Scientist: The target is a helix-turn-helix domain-containing protein from Ruminococcus: MGYRIKSRFIYGQIGQRLKQLRNQKGVSQKVVADYLGVDRSTYTNYEMGTSTMTYVTILMLARYFSVDFNTLLCYDLQTPN

The starting design is an 82-residue minibinder: SLYRYNYAVLFPKARPGEKDKDPEDVDLDVEEDGDLVRLIIRHDGHIVRKTIPAKDAVNGVFPATTEDGEPVMVVIKREPLQ

The predicted pose of the binder on its target:
């Protein structure tokens, strides 16, 4: 079978970064949701890590927050050792 | 293995029946073979098979293709078990 791994960890980290970036930009969740064309509750779930995202959605967010796509996906990229 | 692997498979657009799902546990087979790592990821009826250099399996984002031909992005984070 193999190892069972939780993708929720990855989405949780992305969501935490999205919340940080949104707070730095000083906008509400609804503003970002409107940019994405989704309901505010959907965007809230992205920040909470309780909903999956397509990589097109992540590209739009990276553009909106003016950050690198790879950095947004792998915000905590520092390798131990 | 001395590591825990965390990953996500990101599809380009929502597929019918796949919008706004909770992230789920998925099956990942990781085979370490010297300088190579072979990944087999099963997620929601999709299978991704990829062989990458072990140095790239630490933290990264890389393109892959499902067995039915759909382009995806795979995110991997490796963390020590301790």

How does it sit on the target?

Colleague: Binder strand 1 lies across target Ile5, Phe9 and Ile10, with binder Leu10 among target Tyr11, Tyr55, Ile58 and Leu73. The following loop hydrogen-bonds to target Tyr55, Thr52 and Ser7. Strand 2 pairs with the backbone of target Tyr3, while strands 5 and 6 cover target Leu73 and Cys74. These structures and all effects on binding are computed, with no experimental test.

Scientist: Would Leu10Tyr, Lys21Glu and Glu24Gln in the binder disrupt binding?

Colleague: Yes, binding is predicted to weaken. In the parent, Leu10 sits among hydrophobic side chains, while Lys21 and Glu24 bond through their backbones to target Thr52 and Ser7. The variant cannot be placed reliably, so the cause is unclear. The starting design remains the parent.

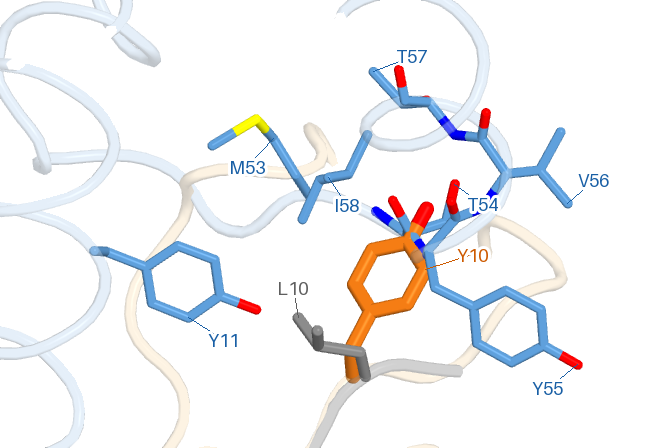
Leu10Tyr overlaid on the parent's pose, with the old side chain gray, the new one orange, and target residues including Tyr11, Tyr55 and Ile58 blue. The close-ups each come from a single predicted structure, whose polar contacts are dashed; the text follows the consensus of the predictions, so the two can differ.

Scientist: Are Tyr7Leu and Lys13Val likely to be harmful?

Colleague: No, they are predicted to be highly beneficial. Leu7 keeps the tyrosine's packing against target Ile5, and Val13, like the lysine, only grazes the target. Elsewhere, binder Tyr5 gains packing on target Tyr3, and binder Asp29 and Val30 hydrogen-bond to the backbone of target Met1. Longer strand pairing may explain the gain, though neither substitution is isolated. This becomes the parent.

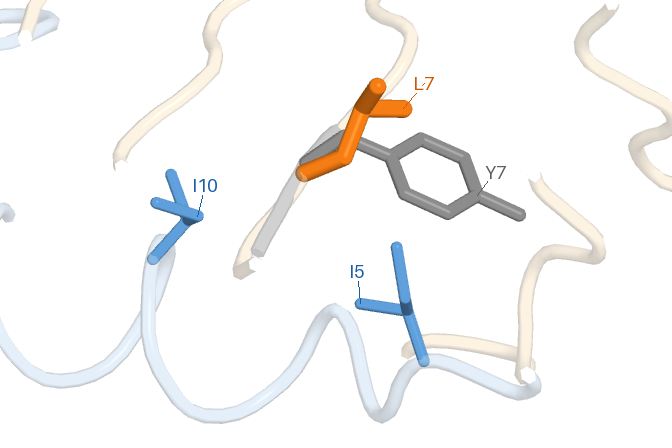
Tyr7Leu beside target Ile5 and Ile10.

Scientist: Does a variant with Leu10Tyr and Leu28Met still hold on as well?

Colleague: No, its predicted hold is far weaker. Binder position 10 loses its packing on target Tyr11, Tyr55 and Leu73, and position 28 loses its backbone pairing with target Tyr3. Leucine may fit these sites better than a bulky phenol or a flexible methionine.

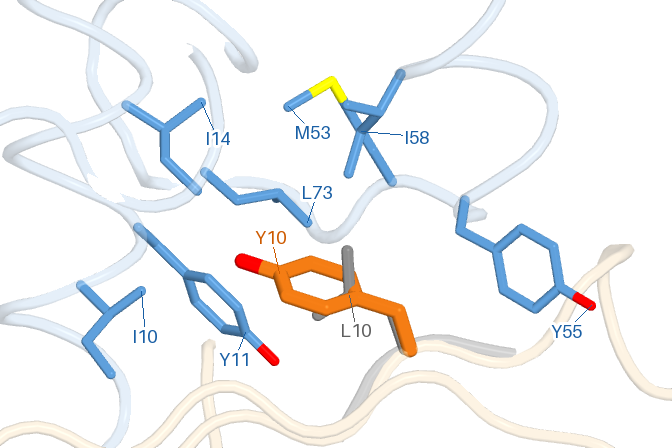
Leu10Tyr with target Ile10, Tyr11, Tyr55 and Leu73.

Scientist: Would Phe11Leu, Leu28Trp and Gly60Ile disrupt binding?

Colleague: Yes, severely, in the prediction. Leu11 keeps the backbone bond to target Tyr55, and position 60 stays marginal. Trp28, however, gives up leucine's grip on target Tyr3 and Ile5, perhaps because the indole is too large for the paired strands.

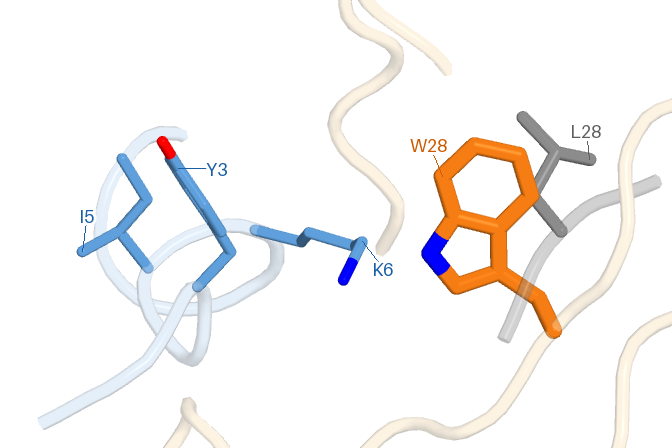
Leu28Trp near target Tyr3, Ile5 and Lys6.

Scientist: Are Leu10Ile and Met73Val likely to hurt?

Colleague: Yes, a large loss is expected. Ile10 has no stable target contact, and Val73 keeps target Tyr55 but no longer reaches Phe69. The binder also shifts. Both new side chains branch close to the backbone, so shape may matter here as well as hydrophobicity.

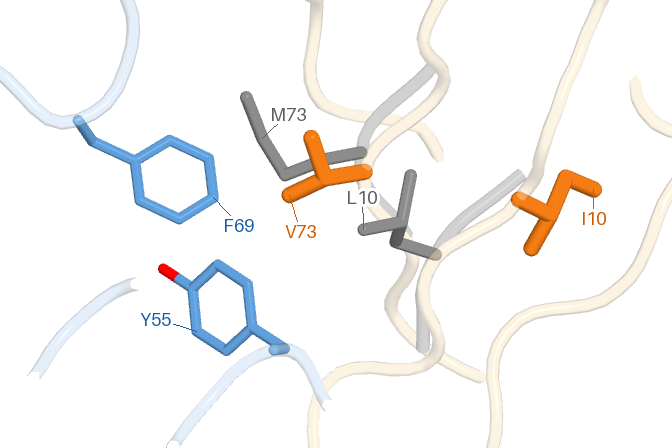
Leu10Ile and Met73Val near target Tyr55 and Phe69, with the parent overlaid on the new pose.

Scientist: With Asn6Glu and Asp27Pro, does the binder hold on as before?

Colleague: No, it is modelled to hold much less well. Glu6 still lies against target Phe9 and Ile10, but Pro27 removes the salt bridge to target Arg4. Proline also lacks an amide hydrogen and may distort binder strand 2, where Leu28 and Asp29 lose contacts.

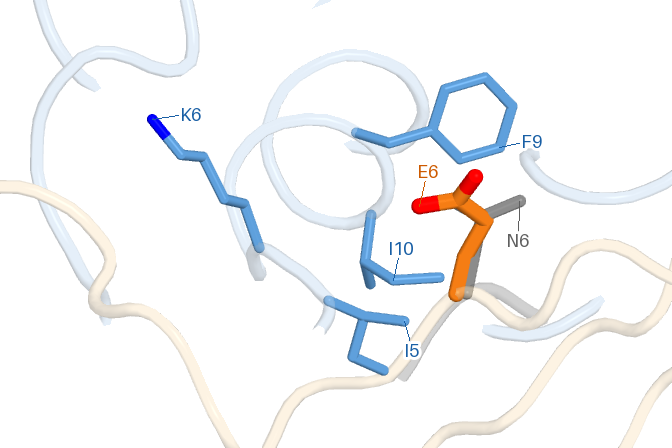
Asn6Glu beside target Ile5, Lys6, Phe9 and Ile10.

Scientist: Would Leu7Gln, Phe11Tyr and Ala14Arg interfere with binding?

Colleague: Yes, predicted binding falls sharply. The parent's Leu7 rests on target Ile5, its Phe11 bonds to the backbone of target Tyr55, and its Ala14 is peripheral. Polar glutamine may suit that isoleucine poorly, but there is no dependable pose to confirm it.

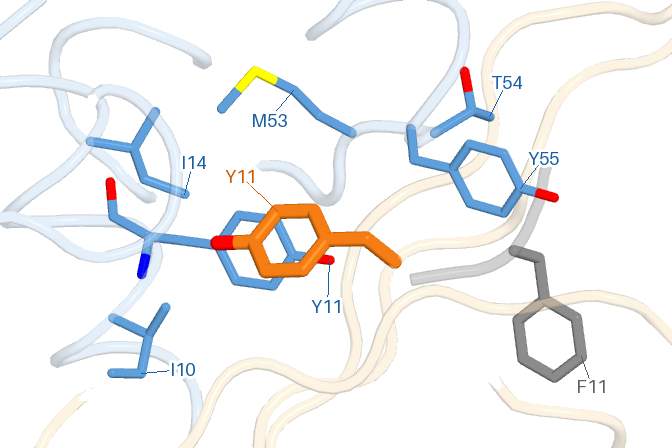
Phe11Tyr overlaid on the parent's pose, near target Tyr11, Thr54 and Tyr55.

Scientist: Are Ala14Glu, Asp27Asn and Met73Ile likely to be harmful?

Colleague: Yes, they are predicted to be very harmful. Glu14 remains peripheral, neutral Asn27 loses the salt bridge to target Arg4, and Ile73 loses target Phe69. The binder moves as well. Either the missing charge or the shorter reach could contribute.

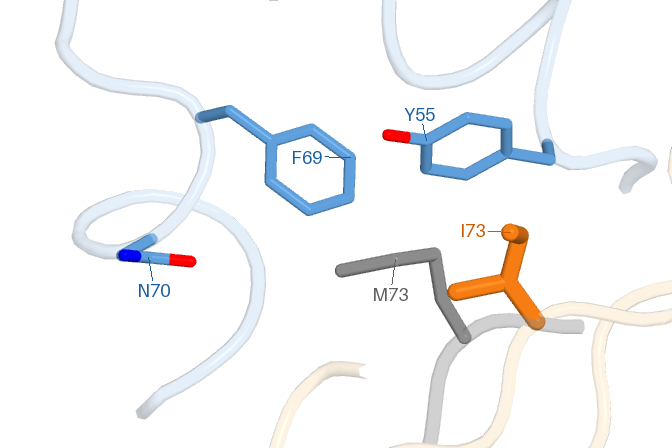
Met73Ile with target Tyr55, Phe69 and Asn70.

Scientist: Does the variant with Tyr5Phe, Pro71Tyr and Glu79Trp keep its hold?

Colleague: No, its computed hold is far poorer. Phe5 leaves target Tyr3 for Pro80, Trp79 leaves target Phe9 for Gln78 through Pro80, and Tyr71 finds no lasting partner. The binder shifts, and its new contacts with the target's tail apparently cannot replace packing lost around target Ile10.

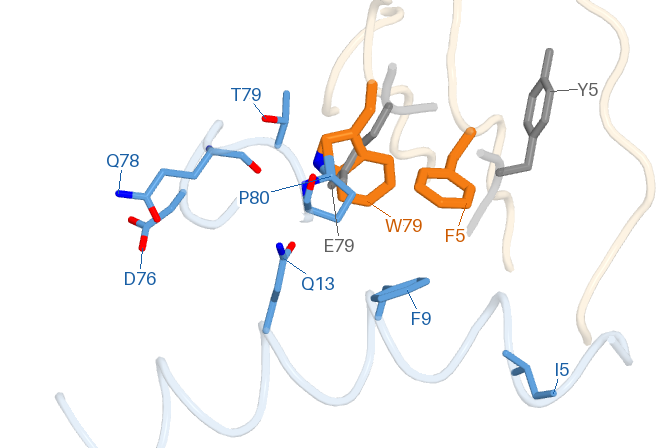
Glu79Trp and Tyr5Phe with target Phe9, Gln78, Thr79 and Pro80.

Scientist: Would Asp25Gln, Asn59Val and Met73Ile disrupt binding?

Colleague: Yes, major disruption is predicted. In the parent, Asp25 forms a salt bridge with target Arg4, Asn59 meets target Cys74, and Met73 spans target Tyr55 and Phe69. Glutamine cannot keep that charge pair, but the variant's placement is too uncertain to assign blame.

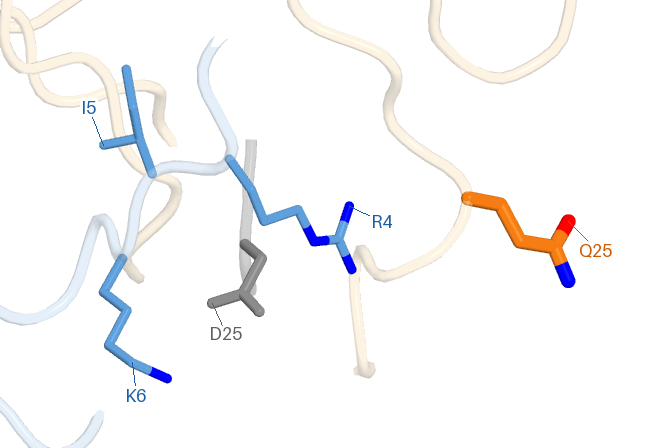
Asp25Gln overlaid on the parent's pose, beside target Arg4, Ile5 and Lys6.

Scientist: Are Phe11Asn and Pro71Leu likely to do harm?

Colleague: Yes, weaker binding is expected. Asn11 retains the backbone bond to target Tyr55, which position 71 still only brushes. Binder Val30 and Val75 lose some packing, but the local contacts do not explain the decline.

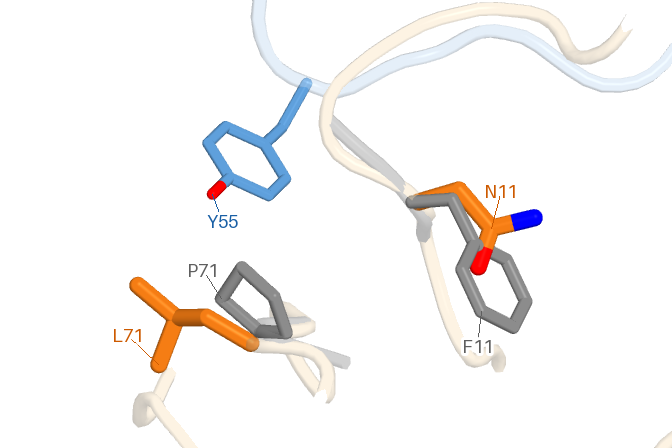
Phe11Asn and Pro71Leu around target Tyr55.

Scientist: With Ala8Leu and Val30Ile, does it hold on as well?

Colleague: No, far less well, by prediction. The parent's Ala8 touches target Ile10, while its Val30 pairs with target Met1 and rests on target Tyr3. Both substitutions add bulk, but without a trustworthy pose the cause stays open.

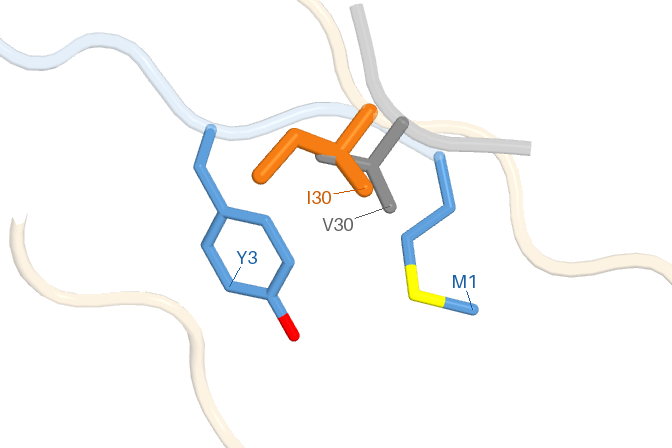
Val30Ile beside target Met1 and Tyr3.

Scientist: Would Tyr5Leu, Ala8Ile and Lys21Met upset binding?

Colleague: Yes, modelled binding is much worse. Ile8 extends from target Ile10 to Ser7 and Tyr11, but Leu5 loses the aromatic packing on target Tyr3, and Met21 keeps only part of the bonding to target Thr52. The hydrogen bonds to target Met1 also vanish. Those losses may outweigh the added packing.

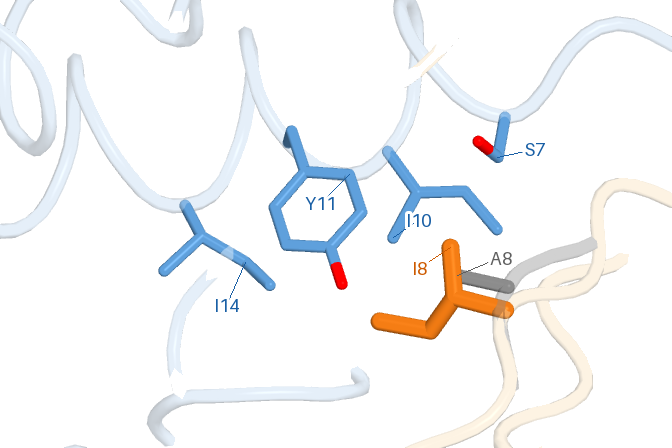
Ala8Ile among target Ser7, Ile10, Tyr11 and Ile14.

Scientist: Are Asn6Gln, Ala8Leu and Phe11Pro likely to be harmful?

Colleague: No, they are predicted to help. Gln6 moves from target Phe9 and Ile10 to Leu77. Leu8 covers target Ser7, Ile10 and Tyr11, more of the helix than alanine reaches. Pro11 keeps the backbone bond to target Tyr55 and adds packing on Thr54, possibly stiffening the binder's loop. Binder Lys19 also gains a salt bridge to target Asp39. No substitution can be credited alone, and all three pass into the new parent.

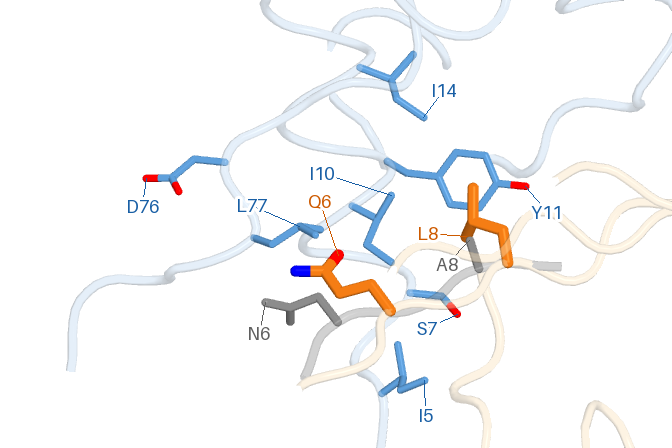
Ala8Leu and Asn6Gln with target Ser7, Ile10, Tyr11 and Leu77.

Scientist: Does a variant with Arg4Tyr, Leu7Ile and Val75Ser still hold on as well?

Colleague: Yes, and the prediction is better still. Tyr4 and Ile7 turn glancing contacts into packing on target Tyr3 and Ile5, respectively, and both residue types generally suit strands. Binder Tyr5 trades packing on target Tyr3 for a hydrogen bond. Small, polar Ser75 gives up packing on target Phe69 and Leu73. This variant becomes the parent.

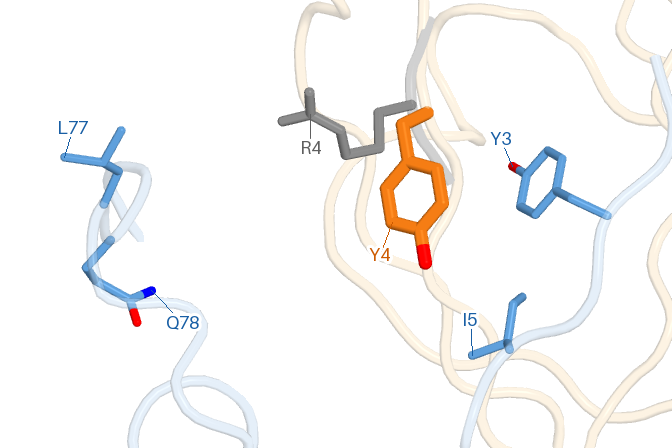
Arg4Tyr near target Tyr3, Ile5, Leu77 and Gln78.

Scientist: Would the reversions Tyr4Arg and Ser75Val disrupt binding?

Colleague: No, predicted binding looks undisturbed. Arg4 lies against target Tyr3 as the tyrosine does, and Val75 regains target Leu73. Since only Leu7Ile remains from the previous step, it probably accounts for that gain. The parent keeps Tyr4 and Ser75.

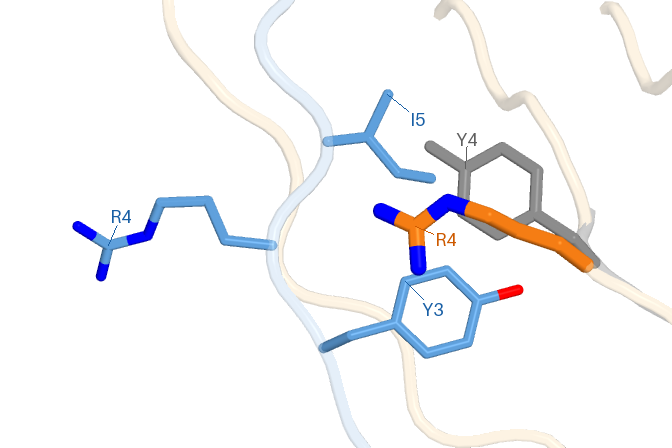
Tyr4Arg beside target Tyr3, Arg4 and Ile5.

Scientist: Are Asp29Trp and Gly60Met likely to hurt?

Colleague: No, they are expected to be neutral. Trp29 settles against target Gly2, which the aspartate only skims, and position 60 still has no consistent partner. The added bulk seems to offer little, and neither substitution is kept.

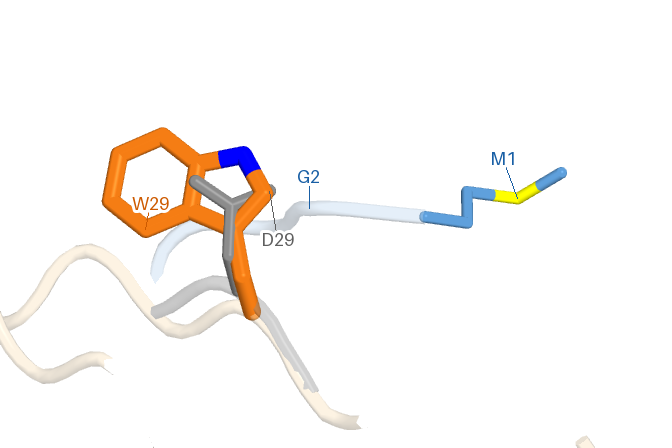
Asp29Trp beside target Met1 and Gly2.

Scientist: With Leu28Met and Lys77Arg, is the hold as good as before?

Colleague: No, it is predicted to be far weaker. Arg77 adds packing on target Cys74 and a hydrogen bond to Tyr75. But Met28 loses leucine's pairing with target Tyr3 and packing on Ile5, bonding to target Arg4 instead. Binder strand 1 now pairs with target Tyr3, and binder Ile7 leaves target Ile5, suggesting a costly rearrangement.

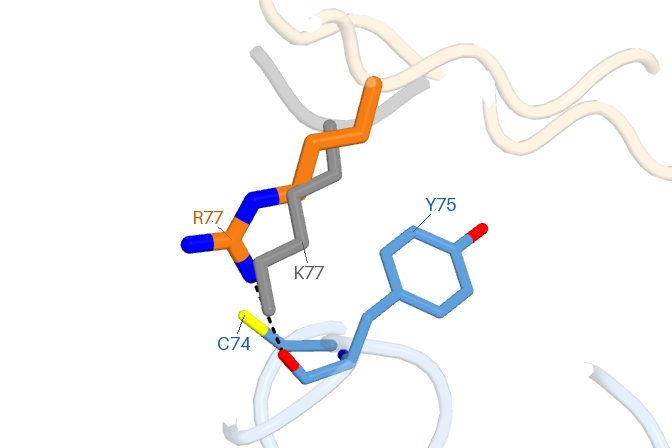
Lys77Arg beside target Cys74 and Tyr75.

Scientist: Would Tyr4Phe, Tyr5Arg and Met73Thr disrupt binding?

Colleague: Yes, computed binding drops steeply. Phe4 and Thr73 preserve packing on target Tyr3 and Tyr55, respectively, while Arg5 loses the backbone hydrogen bond to target Tyr3. Binder Val26 also slips off target Ile5. Position 5 is a plausible cause, but it is not isolated.

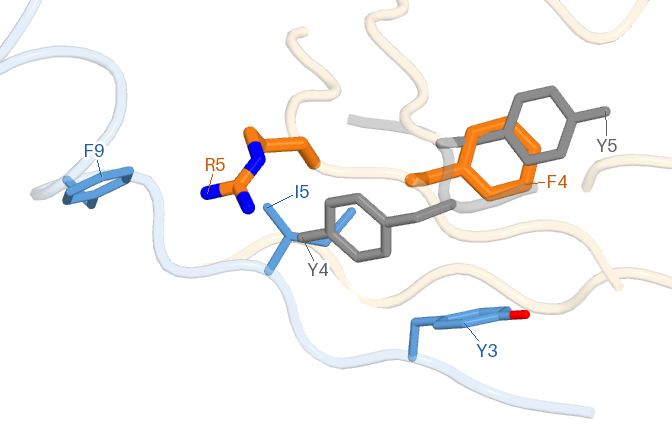
Tyr4Phe and Tyr5Arg with target Tyr3, Ile5 and Phe9.

Scientist: Which design comes out best overall?

Colleague: The one carrying Arg4Tyr, Asn6Gln, Tyr7Ile, Ala8Leu, Phe11Pro, Lys13Val and Val75Ser relative to the start. Its interface is confidently modelled, and its predicted binding is far better than the starting design's.

Its sequence is: SLYYYQILVLPPVARPGEKDKDPEDVDLDVEEDGDLVRLIIRHDGHIVRKTIPAKDAVNGVFPATTEDGEPVMVSIKREPLQ

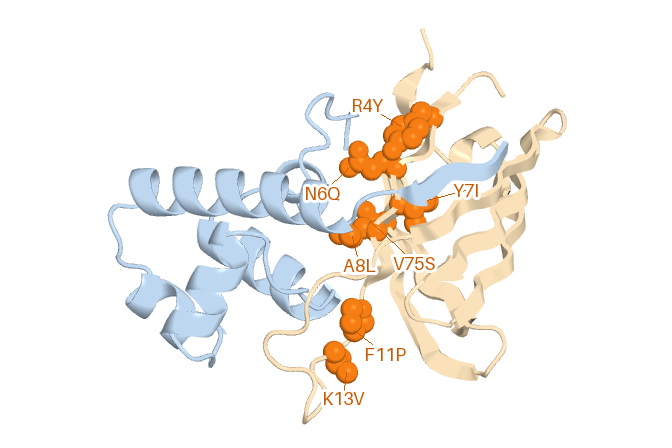
The final complex, with the target pale blue, the binder pale orange, and side chains that differ from the start as orange spheres.

Scientist: So what does this target want from a binder?

Colleague: The predictions favor backbone pairing of binder Val26, Leu28 and Val30 with target Ile5, Tyr3 and Met1, supported by an aliphatic side chain at binder position 7, preferably isoleucine. Over the target's helices, they favor hydrophobic cover from binder Leu10 and Met73, and from Leu8 when it accompanies Gln6 and Pro11.

The favored binder loop bonds through its backbone to target Thr52, Tyr55 and Val56, and nestles Pro23 against target Ser7, Arg8 and Tyr11. Charges are complementary, with binder Asp25, Asp27 and Lys19 facing target Lys6, Arg4 and Asp39. Binder positions 4, 29 and 75 appear more tolerant.

The predictions argue against replacing binder Tyr5, Leu10, Leu28 or Met73, or removing the charge from Asp25 or Asp27. Every variant doing so fares worse, although always alongside other substitutions. Above all, they favor added packing that leaves the strand pairing and the pose intact.